Recognition of a bacterial ferredoxin by a nanobody

The nanobody covers a patch of bacterial ferredoxin formed by two helical stretches and the cysteine-containing loops beside them. The helices present acidic and neutral polar side chains along with a leucine and an alanine, while the loops offer a mostly nonpolar surface. Every structure and outcome here is computed, and none comes from a binding measurement.

Target sequence: MADKTKRLPDNVAGKYYVDEGCIGCNLCVNTAPTVFAMNADEKAYVKKQPEPGELQDVQAALESCPVSAIGDDGT

Starting nanobody (VHH, 117 residues): QLQLVESGGGLVQAGGSMRLSCAASGFTDYVVMGWHRQAPGKQRELVAKIFEDITYYDDSVKGRFTISRDNTKNTVYLQMNSLKVEDTAVYYCAAYAFEGGRLTKYWGQGTQVTVSS

Predicted complex (target, then binder):
């Protein structure tokens, strides 16, 4: 389970975030490219909080993250 | 045709062990596989998942359960040790695979695990 107290600083503020446990596997960026991006340290982050039409792919990214580093309790 | 078939469930006494199997067929490009469980009157919850050599466990099973895969058979296993009555549930295999460029989730039919005291 992701920890909102360890969220990466690059995340846009909001419900969804990536925490420090991210291993840089790119799966979330490939799954929801309009919401996630990779930073200079090769960790994913939320570049934009999702619109309603993007929630299905964001949820798939959250559930499929191999280390469960994506959370939805950020606000 | 994409299919996930679980096997290995049954009745076991508390403290015992059991191994579940999930055979995946028709998948050409799956990325994550795992196990979920649903106890009576509860929501389905994550138990464990595996991506390549990376494993993740729910805290309730960590140290007792081990997820593994056999790449040659497209099969994922859940070794369950030190079983408790609260582990009683239907166990579902899940897989995430890209289909038409979109990551899609697939479920098996489930296998019953019953732990008696």
């Amino acid at each position: 389970m992701a920890d909102k107290t360890k969220r990466l600083p690059d995340n846009v503020a909001g419900k969804y975030y990536v925490d420090e446990g991210c291993i840089g596997c790119n799966l979330c960026v490939n799954t929801a490219p309009t919401v996630f991006a990779m930073n200079a340290d090769e960790k994913a982050y939320v570049k934009k909080q999702p619109e309603p039409g993007e929630l299905q792919d964001v949820q798939a990214a959250l559930e499929s993250c191999p280390v469960s580093a994506i959370g939805d309790d950020g606000t | 045709q994409l299919q996930l078939v679980e096997s290995g469930g049954g009745l076991v006494q508390a403290g015992g062990s059991m191994r579940l199997s999930c055979a995946a067929s028709g998948f050409t490009d799956y990325v994550v596989m795992g196990w979920h469980r649903q106890a009576p009157g509860k929501q389905r919850e994550l138990v464990a998942k595996i991506f390549e050599d990376i494993t993740y466990y729910d805290d309730s099973v960590k140290g007792r359960f081990t997820i593994s895969r056999d790449n040659t058979k497209n099969t994922v296993y859940l070794q369950m040790n030190s079983l408790k009555v609260e582990d009683t549930a239907v166990y579902y295999c899940a897989a995430y695979a890209f289909e038409g460029g979109r990551l899609t989730k697939y479920w098996g039919q489930g296998t019953q695990v019953t732990v008696s005291s």

Residues are numbered sequentially along each chain, not by an antibody convention. Each mutant is made from the best design so far and compared with it.

1. L103Y puts an aromatic ring in place of the binder's Leu103, a CDR3 residue that rests against target Thr31. Predicted binding is greatly reduced. The mutant cannot be placed reliably on the target, perhaps because tyrosine is too bulky for this position beside the helices.

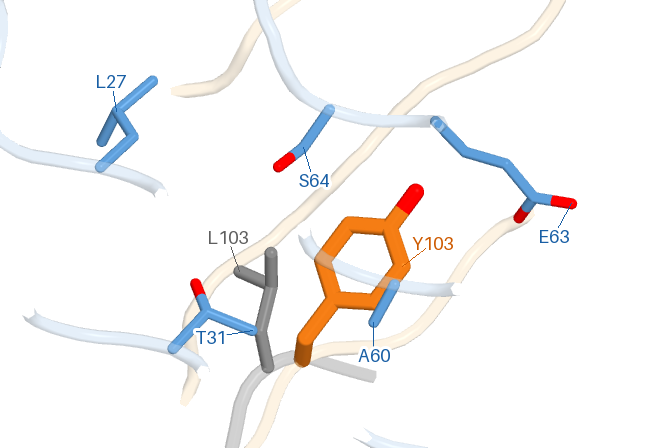
L103Y near target Leu27, Thr31, Ala60, Glu63 and Ser64, with the old side chain in gray, the new one in orange and target residues in blue. In every panel, a dashed line is a polar contact in that particular model; the discussion ignores those that don't recur across predictions.

2. Y96F removes the hydroxyl from CDR3 Tyr96, which hydrogen-bonds to target Glu63 and lies against Glu63 and Ser64. Predicted binding is improved, and the substitution is kept. The ring retains its packing, and binder Arg102 gains a hydrogen bond to target Gln56. The hydroxyl's bond may not have repaid the cost of shedding water.

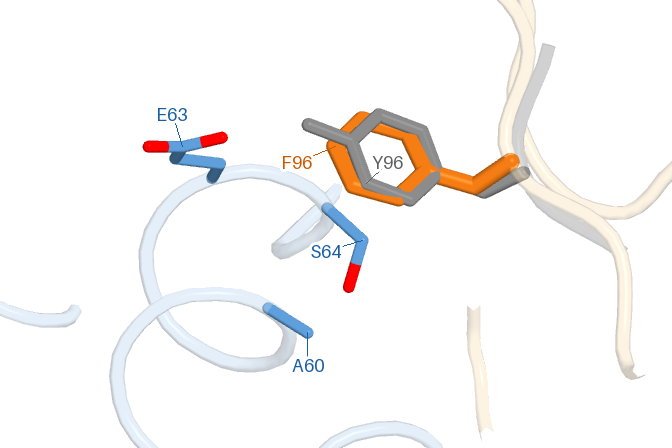
Y96F beside target Ala60, Glu63 and Ser64.

3. I54F enlarges CDR2 Ile54, which touches Ile23 and Pro66 in the target's loops. The mutant has reduced predicted binding and is set aside. Phenylalanine reaches Ile23 but loses Pro66, suggesting that the branched side chain fits better between the loops.

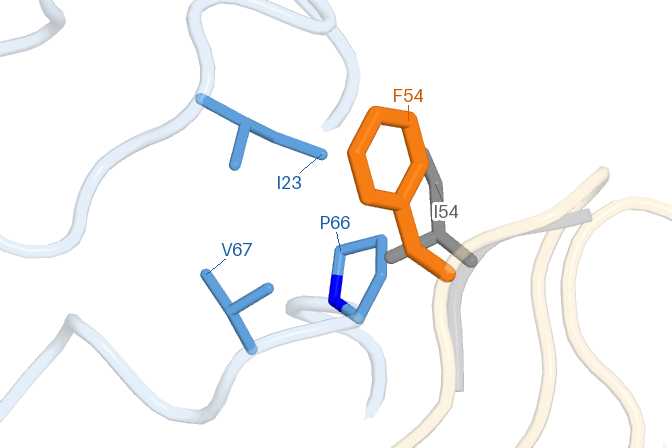
I54F with target Ile23, Pro66 and Val67.

4. E99D shortens CDR3 Glu99, which makes no lasting contact with the target. Predicted binding is essentially unchanged, and Glu99 stays. Aspartate keeps the charge and likewise finds no partner, which probably explains the indifference.

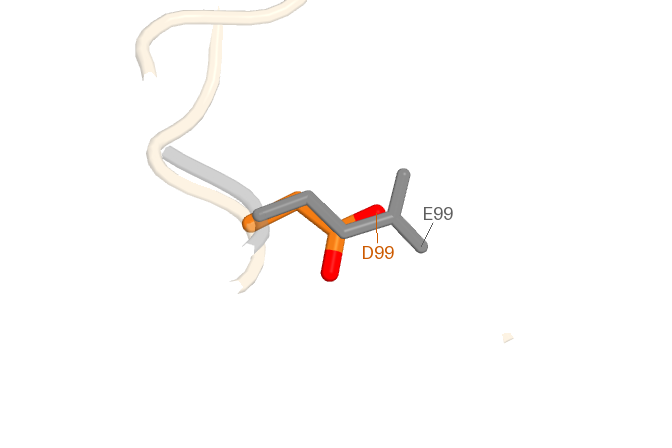
E99D, with no target residue close enough to draw.

5. K49F replaces CDR2 Lys49, which hydrogen-bonds to target Ser68 and the backbone of Glu63 and Cys65 while leaning on Pro66. Predicted binding is sharply reduced, so the lysine stays. No dependable bound arrangement emerges. A phenyl ring cannot donate hydrogen bonds as an ammonium group does, so the binder has probably lost an anchor.

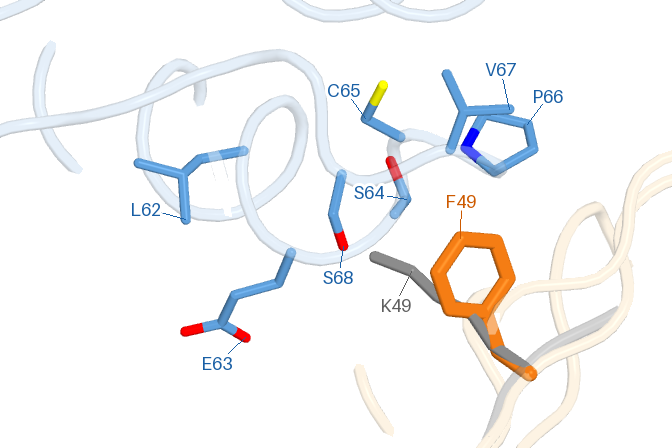
K49F laid onto the earlier design's pose, with target Leu62, Glu63, Ser64, Cys65, Pro66, Val67 and Ser68.

6. V31E/F51Y alters CDR1 Val31, which touches target Leu27, and CDR2 Phe51, which sits on target Pro66. Together they give improved predicted binding, and both are carried forward. Binder Glu31 still meets Leu27, while Tyr51 keeps Pro66 and adds target Cys25. Wider packing or greater polarity could help, but this mutant alone cannot divide the credit.

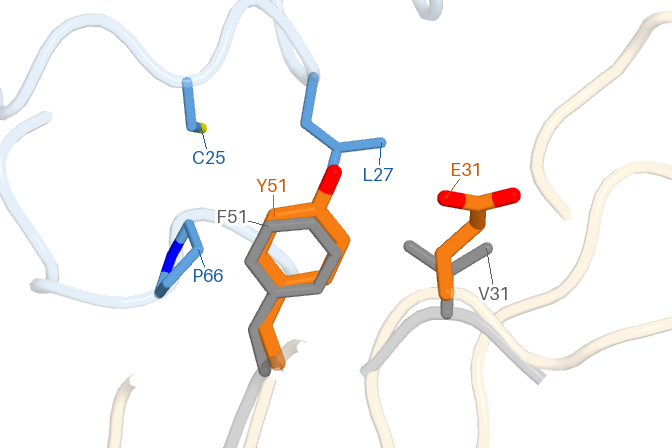
V31E/F51Y with target Cys25, Leu27 and Pro66.

7. Y30I/Y56D replaces two binder tyrosines. Tyr30 in CDR1 has no persistent target contact, whereas Tyr56 in CDR2 lies against target Val67 and Ser68 and hydrogen-bonds to the backbone of Met1. Predicted binding is improved, making this the best design so far. Binder Ile30 remains out of contact, and Asp56 trades the tyrosine's interactions for a hydrogen bond to Ser68. A carboxylate is a good partner for a serine hydroxyl, although either substitution could be responsible.

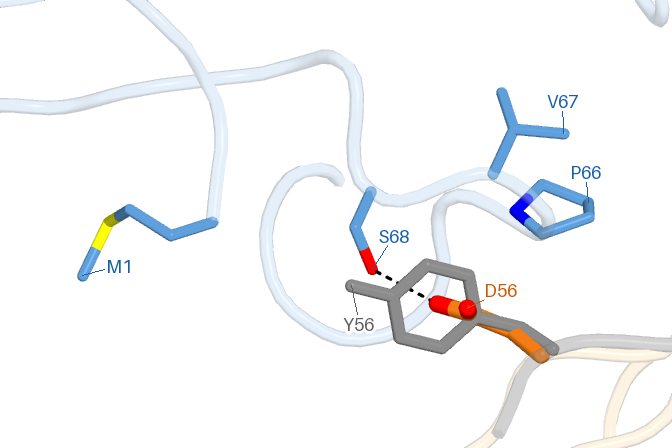
Y56D with target Met1, Pro66, Val67 and Ser68.

8. L103I moves the branch point of binder Leu103, the residue against target Thr31. Predicted binding is reduced, and leucine is retained. Isoleucine touches target Leu27, Asn30 and Thr31 and forms a main-chain hydrogen bond with Asn30. Binder Lys49 adds packing against target Cys65, and binder Arg102 bonds to the Thr31 backbone. However, binder Ile54 loses target Ile23, and binder Phe98 loses target Leu27. These nonpolar losses may outweigh the gains.

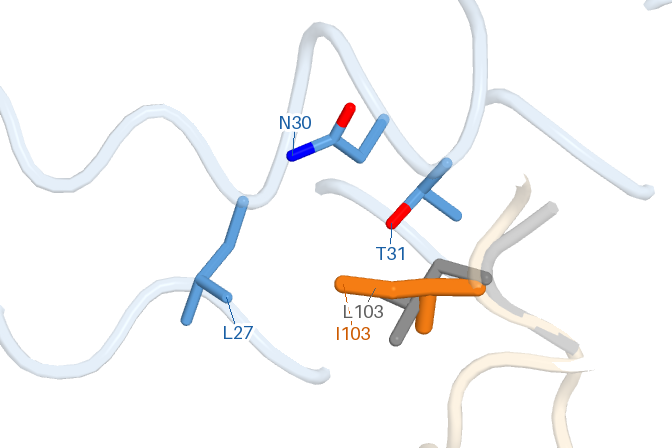
L103I with target Leu27, Asn30 and Thr31, the old binder laid onto the new pose.

9. E31I puts a nonpolar side chain in place of binder Glu31, which touches target Leu27. The result is reduced predicted binding, and Glu31 stays. Isoleucine also meets Leu27, but binder Tyr51 loses the contact it has by now made with that leucine. Since valine also belonged to a less favored design, the position may prefer a flexible polar residue to a β-branched one.

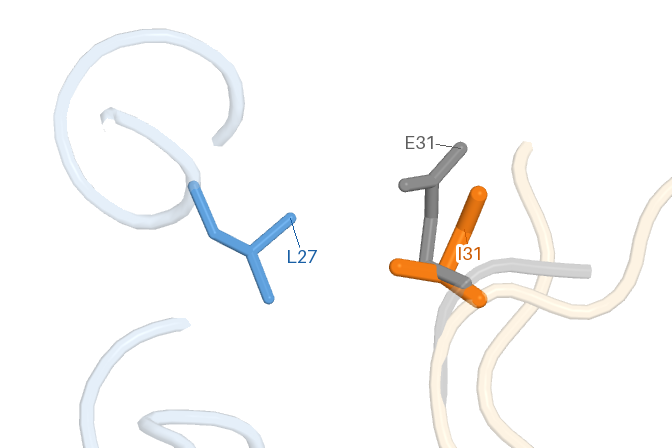
E31I beside target Leu27.

10. Y51F takes the hydroxyl off binder Tyr51, which contacts target Cys25, Leu27 and Pro66. Predicted binding is about unchanged, and Tyr51 remains. Phenylalanine touches only Pro66, so the ring against proline seems to be the part that matters. This also points to V31E as the likelier source of the gain in mutant 6.

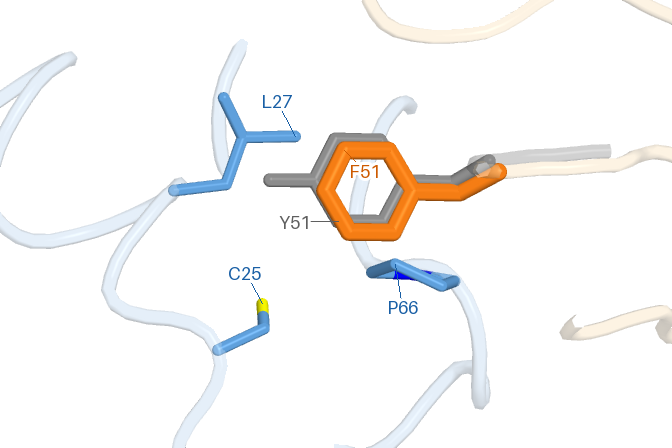
Y51F with target Cys25, Leu27 and Pro66.

11. Y51M/F96V removes two binder rings, Tyr51 from target Cys25, Leu27 and Pro66, and Phe96 from target Glu63 and Ser64. Predicted binding is greatly reduced, and neither substitution is kept. The mutant has no trustworthy placement on the target. Loss of broad, flat packing surfaces is a plausible cause, though the two effects cannot be separated.

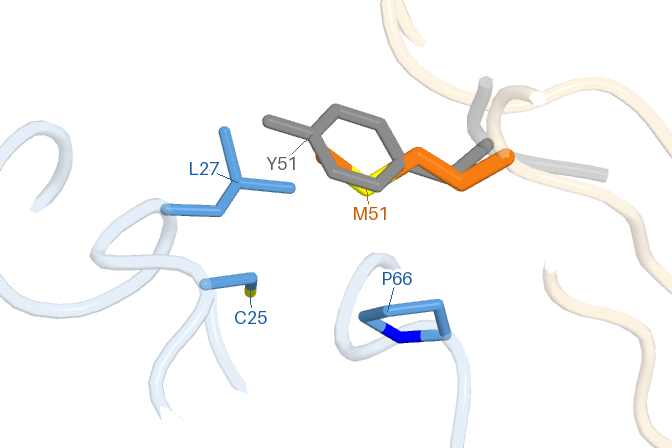
Y51M with target Cys25, Leu27 and Pro66.

12. R102T/K105H changes CDR3 Arg102 and Lys105, which form salt bridges with target Asp57 and Glu63, respectively. With predicted binding strongly reduced, the pair is dropped. Threonine and histidine only graze those acids. Both are shorter and neither is reliably positive, so the binder probably loses its charge match to the acidic helix.

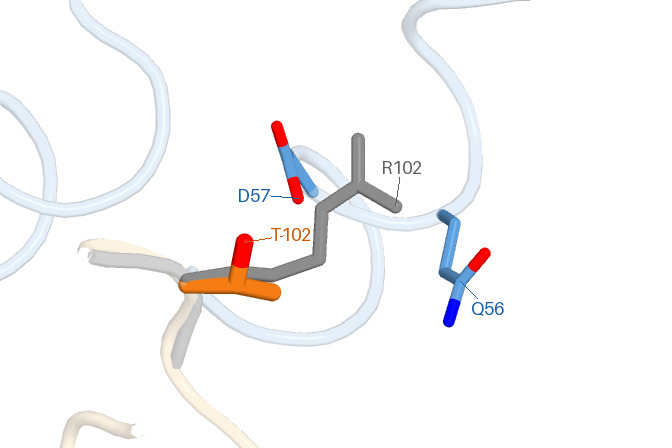
R102T with target Gln56 and Asp57.

13. F98W enlarges the ring of CDR3 Phe98, which lies against target Leu27 and Asn30. Predicted binding is improved, and Trp98 joins the best design so far. Tryptophan packs against Asn30 alone, while binder Arg102 gains packing and a hydrogen bond with target Gln56. The indole may suit the flat amide of Asn30, or help CDR3 settle against the helices.

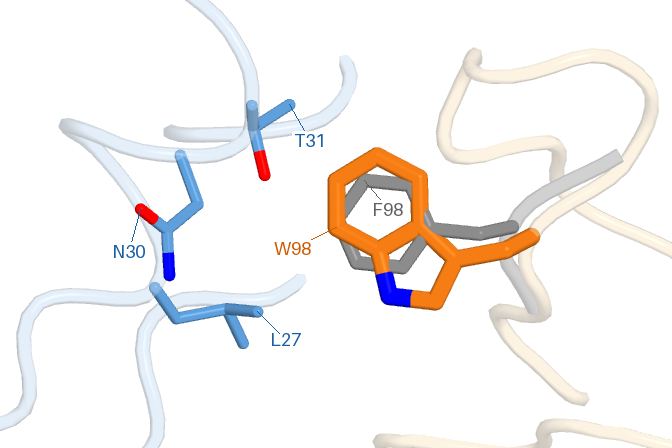
F98W with target Leu27, Asn30 and Thr31.

14. E99D shortens binder Glu99, now next to Trp98 and still without a stable target partner. Predicted binding is again effectively unchanged, so glutamate stays. Aspartate makes no lasting contact either, consistent with a position outside the working interface.

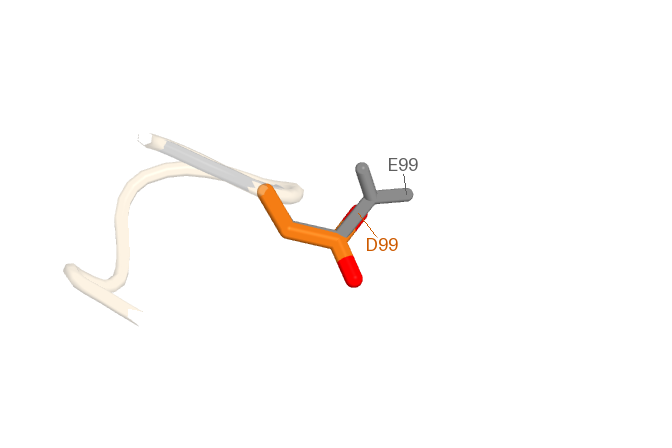
E99D, with no target residue near enough to be shown.

15. I54Y/F96L changes binder Ile54, between target Ile23 and Pro66, and binder Phe96, now against target Ala60, Glu63 and Ser64. Predicted binding is severely reduced, and both substitutions are discarded. The modelled complex is too uncertain to show new contacts. A ring at position 54 was already unfavorable in mutant 3, and losing the ring at 96 may add to the cost.

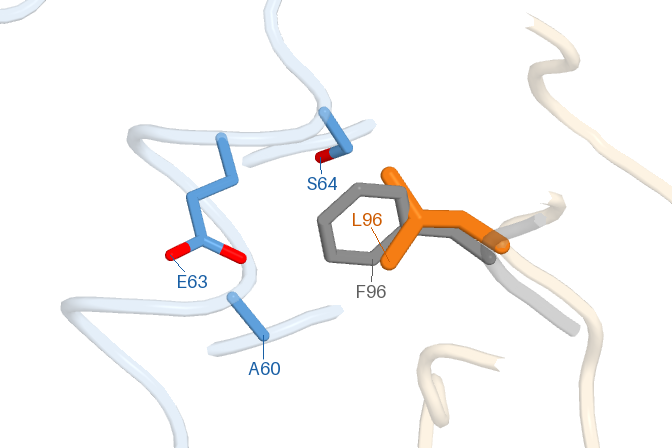
F96L with target Ala60, Glu63 and Ser64.

16. W98Q exchanges binder Trp98, which rests on target Asn30, for a smaller polar residue. Predicted binding is greatly reduced, and tryptophan is retained. Glutamine holds no steady contact, and binder Arg102 loses its packing and hydrogen bond with target Gln56. This supports the idea that a large ring here also helps position the rest of CDR3.

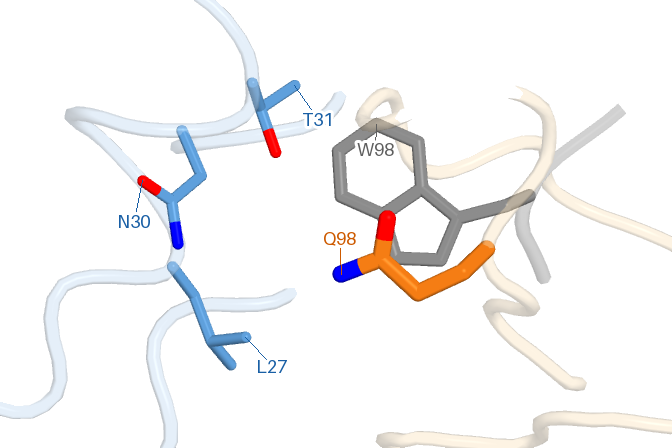
W98Q with target Leu27, Asn30 and Thr31.

17. I54L/L103Y alters binder Ile54, against target Ile23 and Pro66, and binder Leu103, against target Thr31. The mutant shows much reduced predicted binding and is not kept. Leu54 preserves both loop contacts. Tyr103 touches target Thr31, Ala60 and Ser64 and hydrogen-bonds to Ser64, but binder Arg102 lets go of target Gln56. The contacts alone hardly explain so large a drop, although mutant 1 makes the tyrosine the likelier cause.

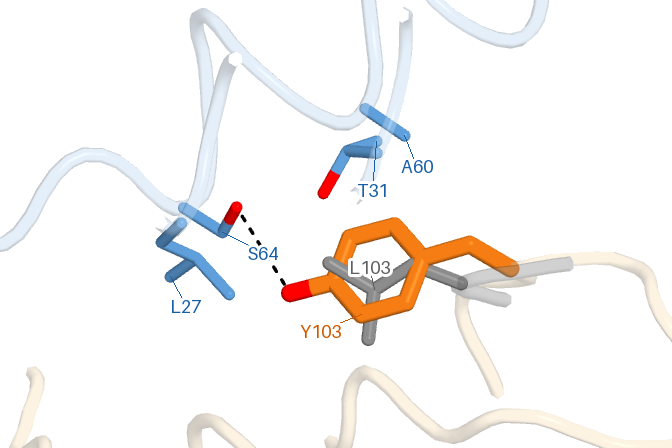
L103Y with target Leu27, Thr31, Ala60 and Ser64.

The best design overall is mutant 13, which carries Y30I/V31E/F51Y/Y56D/Y96F/F98W. Its predicted binding is greatly improved over the start, and its interface is modelled with confidence.

Final sequence: QLQLVESGGGLVQAGGSMRLSCAASGFTDIEVMGWHRQAPGKQRELVAKIYEDITDYDDSVKGRFTISRDNTKNTVYLQMNSLKVEDTAVYYCAAFAWEGGRLTKYWGQGTQVTVSS

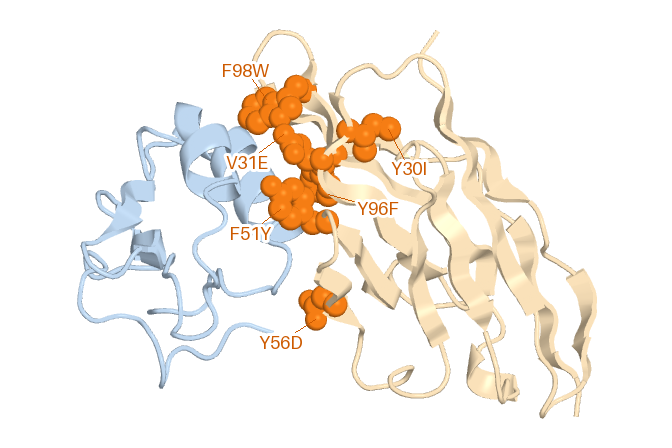
The whole final complex, with the target in pale blue, the binder in pale orange and the side chains that differ from the start as orange spheres.

Against this ferredoxin, the predictions favor long, positively charged side chains supported by aromatic packing. Binder Lys49 donates hydrogen bonds to the target backbone at Glu63 and Cys65 and to Ser68, while binder Arg102 and Lys105 pair with target Asp57 and Glu63. The preferred binder rings are phenylalanine at 96 over target Ala60, Glu63 and Ser64, tryptophan at 98 on target Asn30, and either tyrosine or phenylalanine at 51 on target Pro66. Aliphatic shape matters too, with binder Ile54 spanning target Ile23 and Pro66 and binder Leu103 meeting target Thr31. Binder Glu31 is favored over isoleucine, Asp56 is supported only in company with Ile30, and position 99 accepts either acid.

The predictions argue against removing the basic residues, replacing the rings with nonaromatic side chains, or putting rings at binder positions 54 and 103. They also caution against judging a substitution by its own added contacts, since these can come with losses elsewhere in the interface.